Engineer: What is the starting design, and how does it sit? The target is a DUF6894 domain-containing protein from Mesorhizobium sp.

Target sequence: MRFFFDLVQDGVLSADDTGLDFGTAEAAKAEAARTVLEVAADLFHNPFRSLAIQLRDPSGRMIHIAELRFYARDMP

Starting antibody Fv: VH: QVQLVQSGSEVKKPGASVTVSCKASGYIVPDALSHWVRQAPGQGLEWIGWILEYWGITNYGQKFEDRVSMTRETSISTAYMELRSLRSDDTAVYYCLTTWRRYGELFQYWGQGTLVTVSS VL: DIQMTQSPSTLSASVGDRVTITCRASQTVSTRLAWYQQKPGKAPNILIYKASTLQNGVPARFSGGGSGTEFTLTISGLQPDDFATYYCQQYYSKPYTFGQGTKVEIK

Computed backbone of the complex, before any changes:
Amino acid sequence: MRFFFDLVQDGVLSADDTGLDFGTAEAAKAEAARTVLEVAADLFHNPFRSLAIQLRDPSGRMIHIAELRFYARDMP
Amino acid sequence: QVQLVQSGSEVKKPGASVTVSCKASGYIVPDALSHWVRQAPGQGLEWIGWILEYWGITNYGQKFEDRVSMTRETSISTAYMELRSLRSDDTAVYYCLTTWRRYGELFQYWGQGTLVTVSS
Amino acid sequence: DIQMTQSPSTLSASVGDRVTITCRASQTVSTRLAWYQQKPGKAPNILIYKASTLQNGVPARFSGGGSGTEFTLTISGLQPDDFATYYCQQYYSKPYTFGQGTKVEIK
């Protein structure tokens, strides 16, 4: 079954037009979680407040979201 | 096992453009980074930039930002690097490499290199 | 840009020797440092990443150390296959700069 991993960085969508095959939706969801963490590590040069993978099934329906939110502040 | 196969050598004149291709086999992970690195004859290595091929998100070294474009054609597992406005000091071997992490392990694969010669 | 400076530029050694190559960063790169081996006419191969983590398949005689601005690559018991050029690379801040290289030659 083919699933699509759309990337959302601070509200900006980068669509996945390729997709990746998985035996189950649970395997695809696990990969989405892993993917968002790895992409976050690569984007440290371009900081973000929110980063998400929006997982779509073959029908185009969004079935899962893996999201990171980052907050940082100086202490007095 | 992953293999990266690059396009063949190129000879170009100053002011021209070159596109080097890098075809991958055996890997399909969304977070894989594809980097481009070059090496002038008898010199060290220079990083050019990277692309997240699944989304077409790029990050270029400032030196190259105005002259480089990294793209991909995901249906044939191929990444491309175009370098425009070539100068003689762009003569180098250009390498693609793809890297990712899984379960604490690093995976990294290099193409064989593509010689680009810029001469009048 | 973060400057990466290797020393020595060339090193002559014999099989069985212990050799150490140093790499200095112009500002901290934390532990985001890799070591590469390159033989003539070939692409580089990664040996070490995260300053001290050995890549799978790389012989245990290779080791890395350091953090921040000072790093070392050590080869304990040099083998004929180890005569090559070695590069450090920081991947802390773009551009991901390399050292100028250290050529290890047979004495």

Analyst: All structures and binding effects here are computed predictions, not experimental findings. H: and L: mark the binder's heavy and light chains, each numbered sequentially; unprefixed residues are the target's.

CDR-H1 and CDR-H3 face a helix bearing acidic E31, E38 and D42. In CDR-H2, H:Y54 rests on D16, while H:W55 lies among L7, V39 and I53. The light chain reaches H45.

Engineer: What does the swap H:P30S do?

Analyst: This CDR-H1 proline packs against L20, and with serine the predicted affinity falls. Serine hydrogen-bonds to T35, and H:D31 gains a salt bridge with R34, but these apparently cannot replace the nonpolar contact or proline's rigidity.

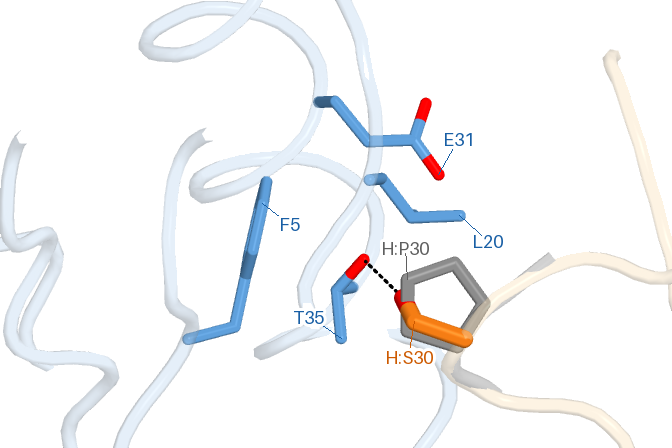
H:P30S beside target F5, L20, E31 and T35, with the old side chain gray, the new one orange and target residues blue. Dashes in these pictures mark polar contacts in a single prediction; the text counts only contacts that most of the models share.

Engineer: And L:Y92S, in CDR-L3?

Analyst: The tyrosine only grazes F44 and H45. Predicted affinity stays about level. Serine still brushes F44, and H:W50 picks up L43, so the ring probably contributes little. The starting design stays.

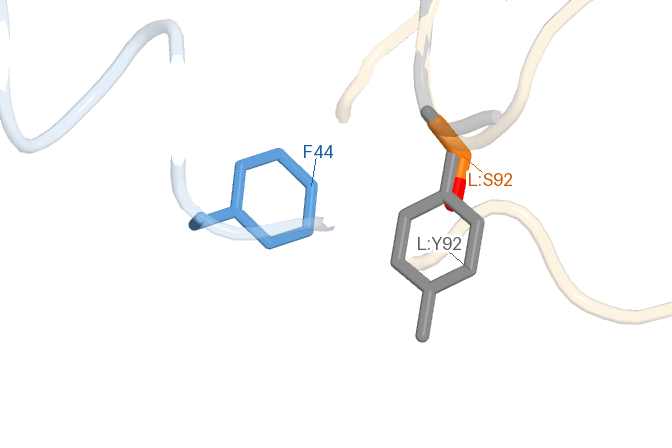
L:Y92S beside target F44.

Engineer: What about H:L33V+H:I57L+H:R102K?

Analyst: H:L33 lies against D42, H:I57 skims L7 and S14, and H:R102 forms a salt bridge with E31 while resting on R34. The variant is expected to be a weaker binder. Valine scarcely reaches D42, leucine makes only glancing contacts, and lysine has no stable partner. Those losses may outweigh the contacts gained elsewhere, though no single swap can be blamed.

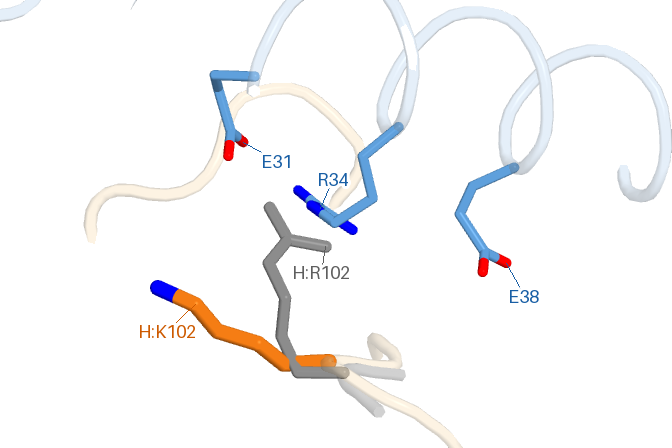
H:R102K near target E31, R34 and E38.

Engineer: How does L:Y92I compare?

Analyst: It replaces the same tyrosine at the edge of F44 and H45, and predicted affinity hardly moves. Isoleucine just brushes H45. With serine also tolerated, this position seems peripheral, and the tyrosine remains.

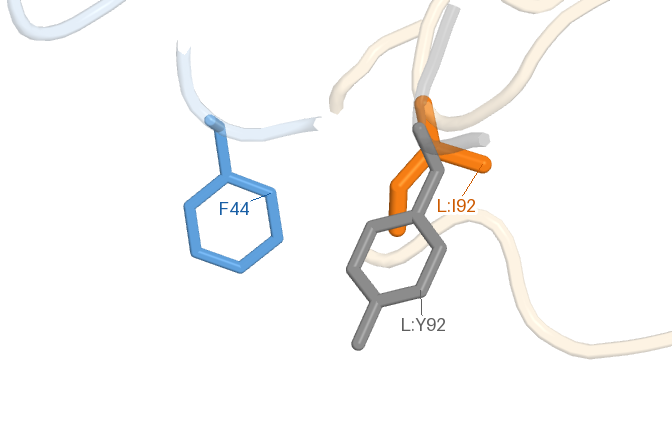
L:Y92I beside target F44.

Engineer: What happens with H:E105R?

Analyst: This CDR-H3 glutamate has no lasting contact with the target. Predicted affinity rises, making this the best design so far. Arginine finds no partner either, so direct contacts do not explain the gain. Turning a negative charge positive may suit the acidic target at a distance. The loop may also shift, since H:R102 no longer holds its charge close to R34.

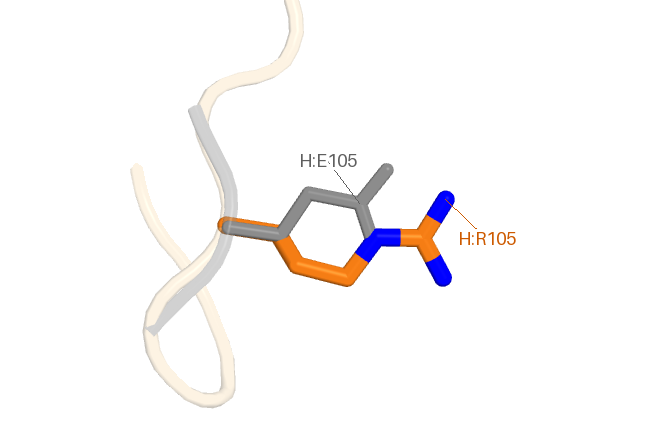
H:E105R, with no target residue near enough to draw.

Engineer: With H:R105 carried forward, what does H:W55T do?

Analyst: The tryptophan hydrogen-bonds to the F5 backbone and packs against L7, S14, T35, V39 and I53. The variant is expected to be a much weaker binder, and it has no reliable modelled pose. Threonine is probably too small to fill this largely nonpolar space between strands and helix while reaching the backbone.

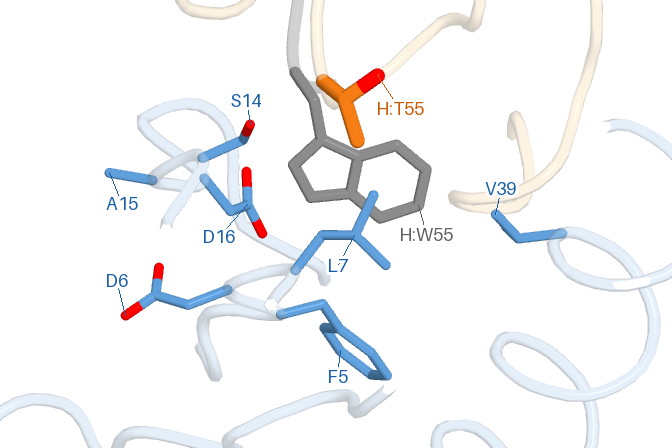
H:W55T laid onto the earlier design's pose, with target F5, D6, L7, S14, A15, D16 and V39.

Engineer: And H:P30D+H:D31T+H:R101P?

Analyst: H:P30 now touches F5 and L20. H:D31 lies against T35 and E38, near the like charges of E31 and E38, while H:R101 forms salt bridges with E38 and D42. Predicted affinity falls sharply, and the binder's placement becomes uncertain. A charge beside nonpolar residues, lost salt bridges or a proline distorting CDR-H3 could each contribute.

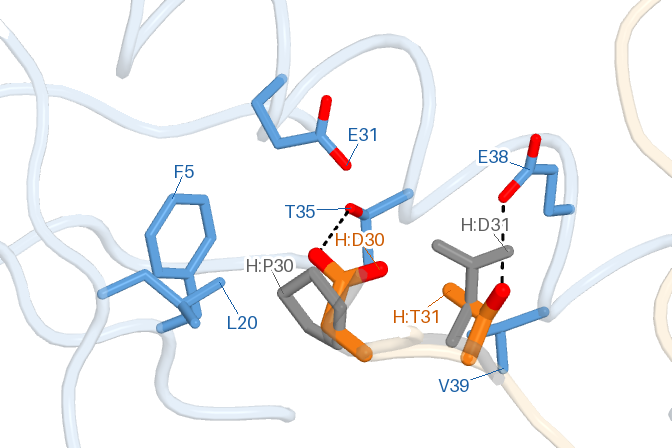
H:D31T and H:P30D with target F5, L20, E31, T35, E38 and V39.

Engineer: What comes of H:I57F, in CDR-H2?

Analyst: The isoleucine makes only light contact with L7 and S14. With phenylalanine, predicted affinity falls steeply and no dependable pose emerges. Such faint contacts do not explain the drop, but a bulky ring may crowd the target strands or disturb nearby H:W55.

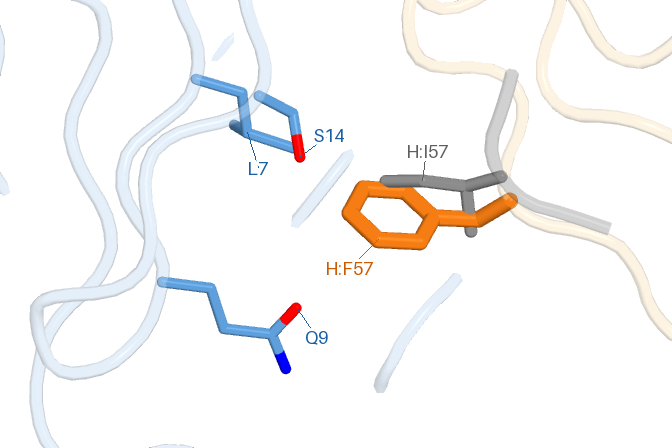
H:I57F laid onto the earlier design's pose, with target L7, Q9 and S14.

Engineer: How about H:R101Y?

Analyst: This CDR-H3 arginine lies along E38 and pairs with both E38 and D42. The tyrosine version is expected to be a weaker binder. Its ring only grazes E38, and the likely cost is losing a positive charge beside two carboxylates.

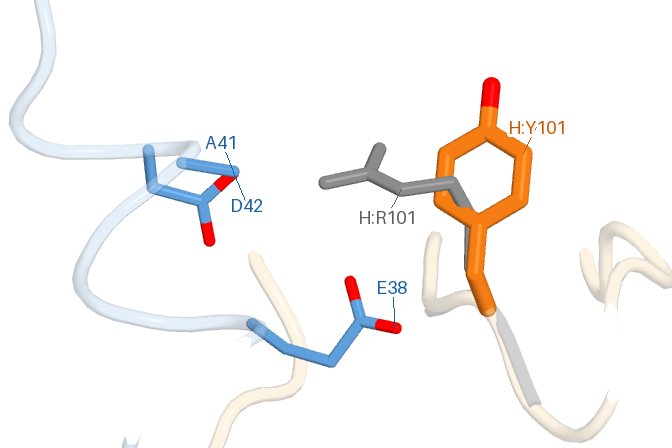
H:R101Y with target E38, A41 and D42.

Engineer: What does H:L33K do?

Analyst: The CDR-H1 leucine rests against D42. Predicted affinity rises, and this becomes the best design so far. Lysine keeps the packing and adds a salt bridge with D42, which H:R101 gives up. Its long carbon chain and charged tip plausibly suit that aspartate on both counts.

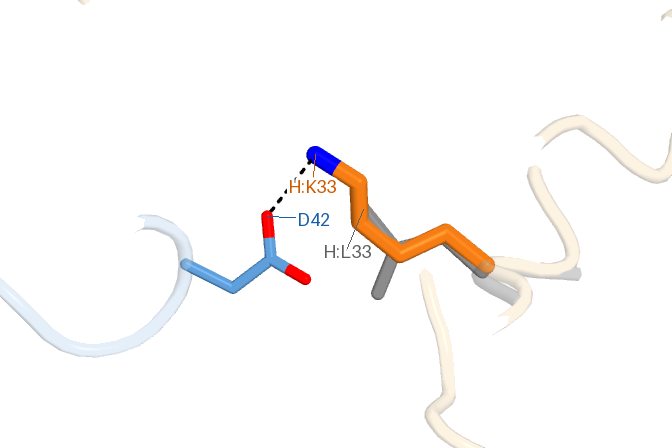
H:L33K beside target D42.

Engineer: Building on that, what about H:P30M+H:N59D+H:R102K?

Analyst: H:P30 contacts F5 and L20, H:N59 has no steady partner, and H:R102 pairs with E31 and rests on R34. Predicted affinity is essentially unchanged, so none of these is kept. Methionine extends the packing to E31 and T35, aspartate stays out of contact, and lysine only skims E31 and R34. Better packing may offset the lost salt bridge, although neighboring contacts shift too.

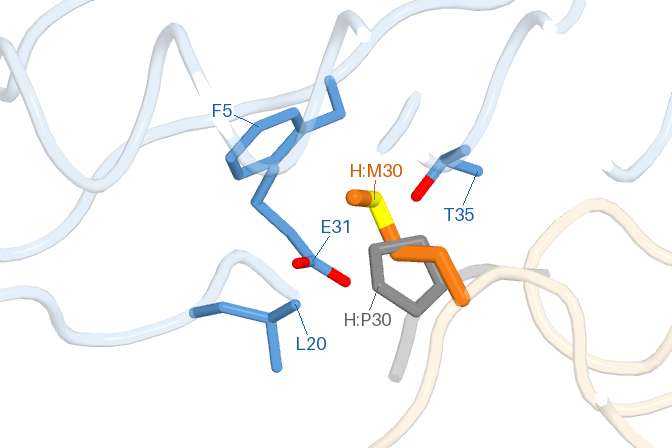
H:P30M with target F5, L20, E31 and T35.

Engineer: And the step H:V29P+H:D31S+H:W100Y?

Analyst: H:V29 brushes E31, H:D31 lies against T35 and E38 amid like charges, and H:W100 has no stable target contact. The variant is expected to bind about as well as the best design so far, which stays. Serine hydrogen-bonds to E38, proline grazes L20 and E31, and tyrosine remains out of contact. Any relief from repulsion may be cancelled as H:P30 leaves L20 and H:R101 loses its salt bridge with E38.

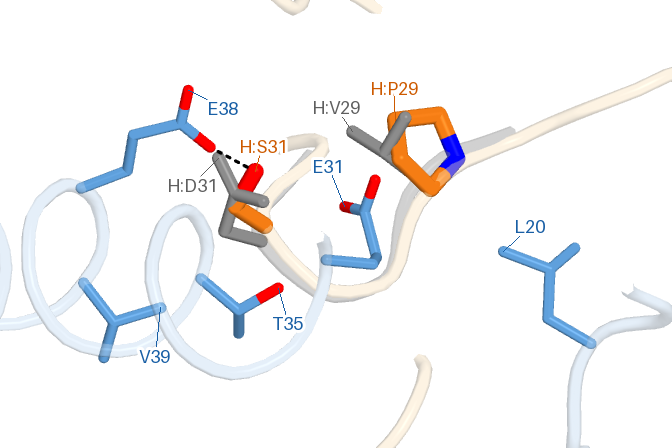
H:D31S and H:V29P with target L20, E31, T35, E38 and V39.

Engineer: What follows from H:V29L+H:K33L+H:T99M?

Analyst: H:V29 lightly touches E31, H:K33 pairs with D42, and H:T99 has no lasting contact. Here predicted affinity falls. H:L29 only skims L20 and E31, H:M99 finds no partner, and H:L33 packs against D42 without the salt bridge. That loss fits the earlier gain from lysine, though the other swaps may matter too.

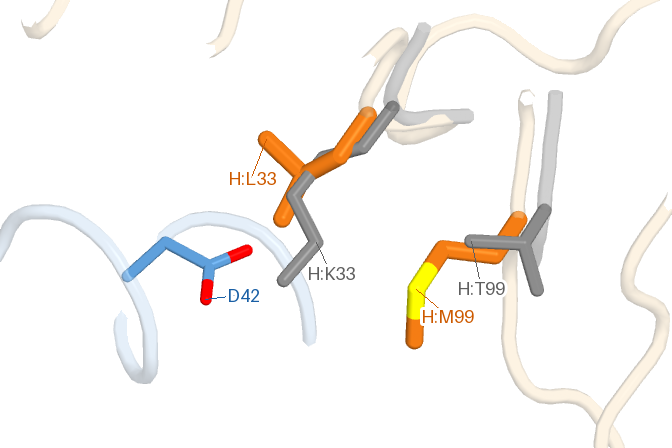
H:K33L and H:T99M, with target D42.

Engineer: What about H:P30M+H:D31S+H:K33L?

Analyst: H:P30 sits against F5 and L20, H:D31 contacts T35 and E38, and H:K33 holds its salt bridge with D42. This combination is expected to be a stronger binder and becomes the best design so far. Methionine spans F5, L20, E31 and T35, serine hydrogen-bonds to E38, and leucine retains the packing on D42. In CDR-H2, H:L52 gains contact with V39, and H:Y54 adds hydrogen bonds to D16 and the G19 backbone.

Broader packing and less repulsion may together outweigh the lost salt bridges of H:K33 with D42 and H:R101 with E38. Methionine and serine each appeared in a neutral step with other swaps, so neither earns the credit alone.

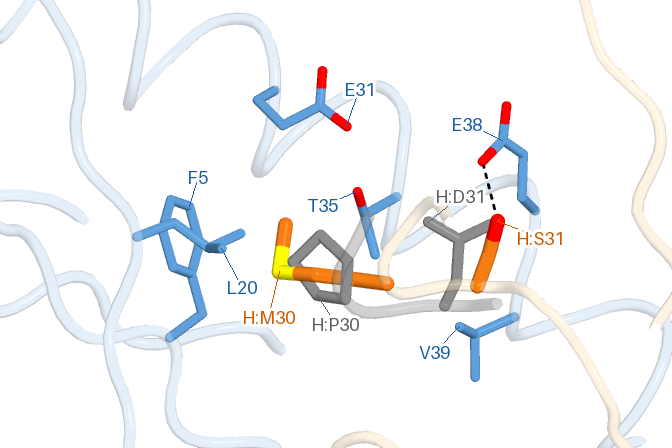
H:P30M and H:D31S with target F5, L20, E31, T35, E38 and V39.

Engineer: On that background, what does H:I28T do?

Analyst: This CDR-H1 isoleucine makes no steady contact with the target. Predicted affinity barely changes. Threonine makes none either, suggesting the position lies outside the interface, and isoleucine is retained.

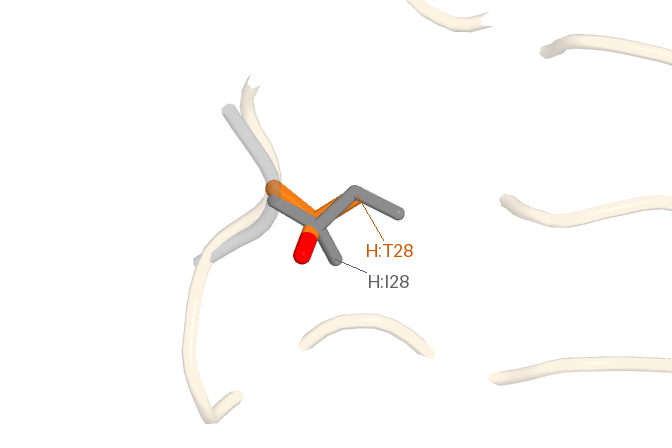
H:I28T, with no target residue near enough to draw.

Engineer: Which design is best overall?

Analyst: It carries H:P30M+H:D31S+H:E105R, with H:L33 restored. It is expected to be a much stronger binder than the starting design, and its interface is modelled with confidence.

Final sequence: VH: QVQLVQSGSEVKKPGASVTVSCKASGYIVMSALSHWVRQAPGQGLEWIGWILEYWGITNYGQKFEDRVSMTRETSISTAYMELRSLRSDDTAVYYCLTTWRRYGRLFQYWGQGTLVTVSS VL: DIQMTQSPSTLSASVGDRVTITCRASQTVSTRLAWYQQKPGKAPNILIYKASTLQNGVPARFSGGGSGTEFTLTISGLQPDDFATYYCQQYYSKPYTFGQGTKVEIK

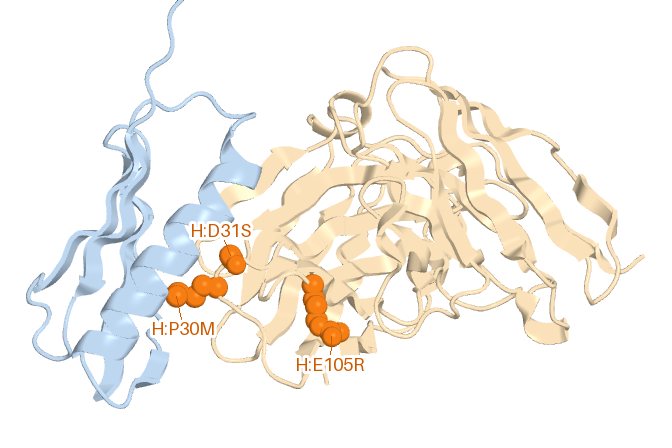
The whole final complex, with the target pale blue, the binder pale orange and side chains that differ from the start as orange spheres.

Engineer: So what does this target want from a binder?

Analyst: The predictions favor a large aromatic anchor, H:W55, packed among L7, T35 and I53 and hydrogen-bonded to the F5 backbone, with H:Y54 alongside at D16 and G19. They favor nonpolar H:M30 over F5 and L20, together with small, neutral H:S31 bonding to E38.

The acidic helix appears to suit arginines in CDR-H3: H:R102 pairs with E31 and E38, H:R101 does better than tyrosine despite its shifting salt bridges, and H:R105 helps without direct contact. Against D42, H:K33 beats leucine as a single swap, although the best combination uses leucine.

The predictions argue against shrinking H:W55, putting a bulky ring in place of H:I57, or replacing H:P30 with a small polar residue. Swaps at L:Y92 and H:I28 make little difference.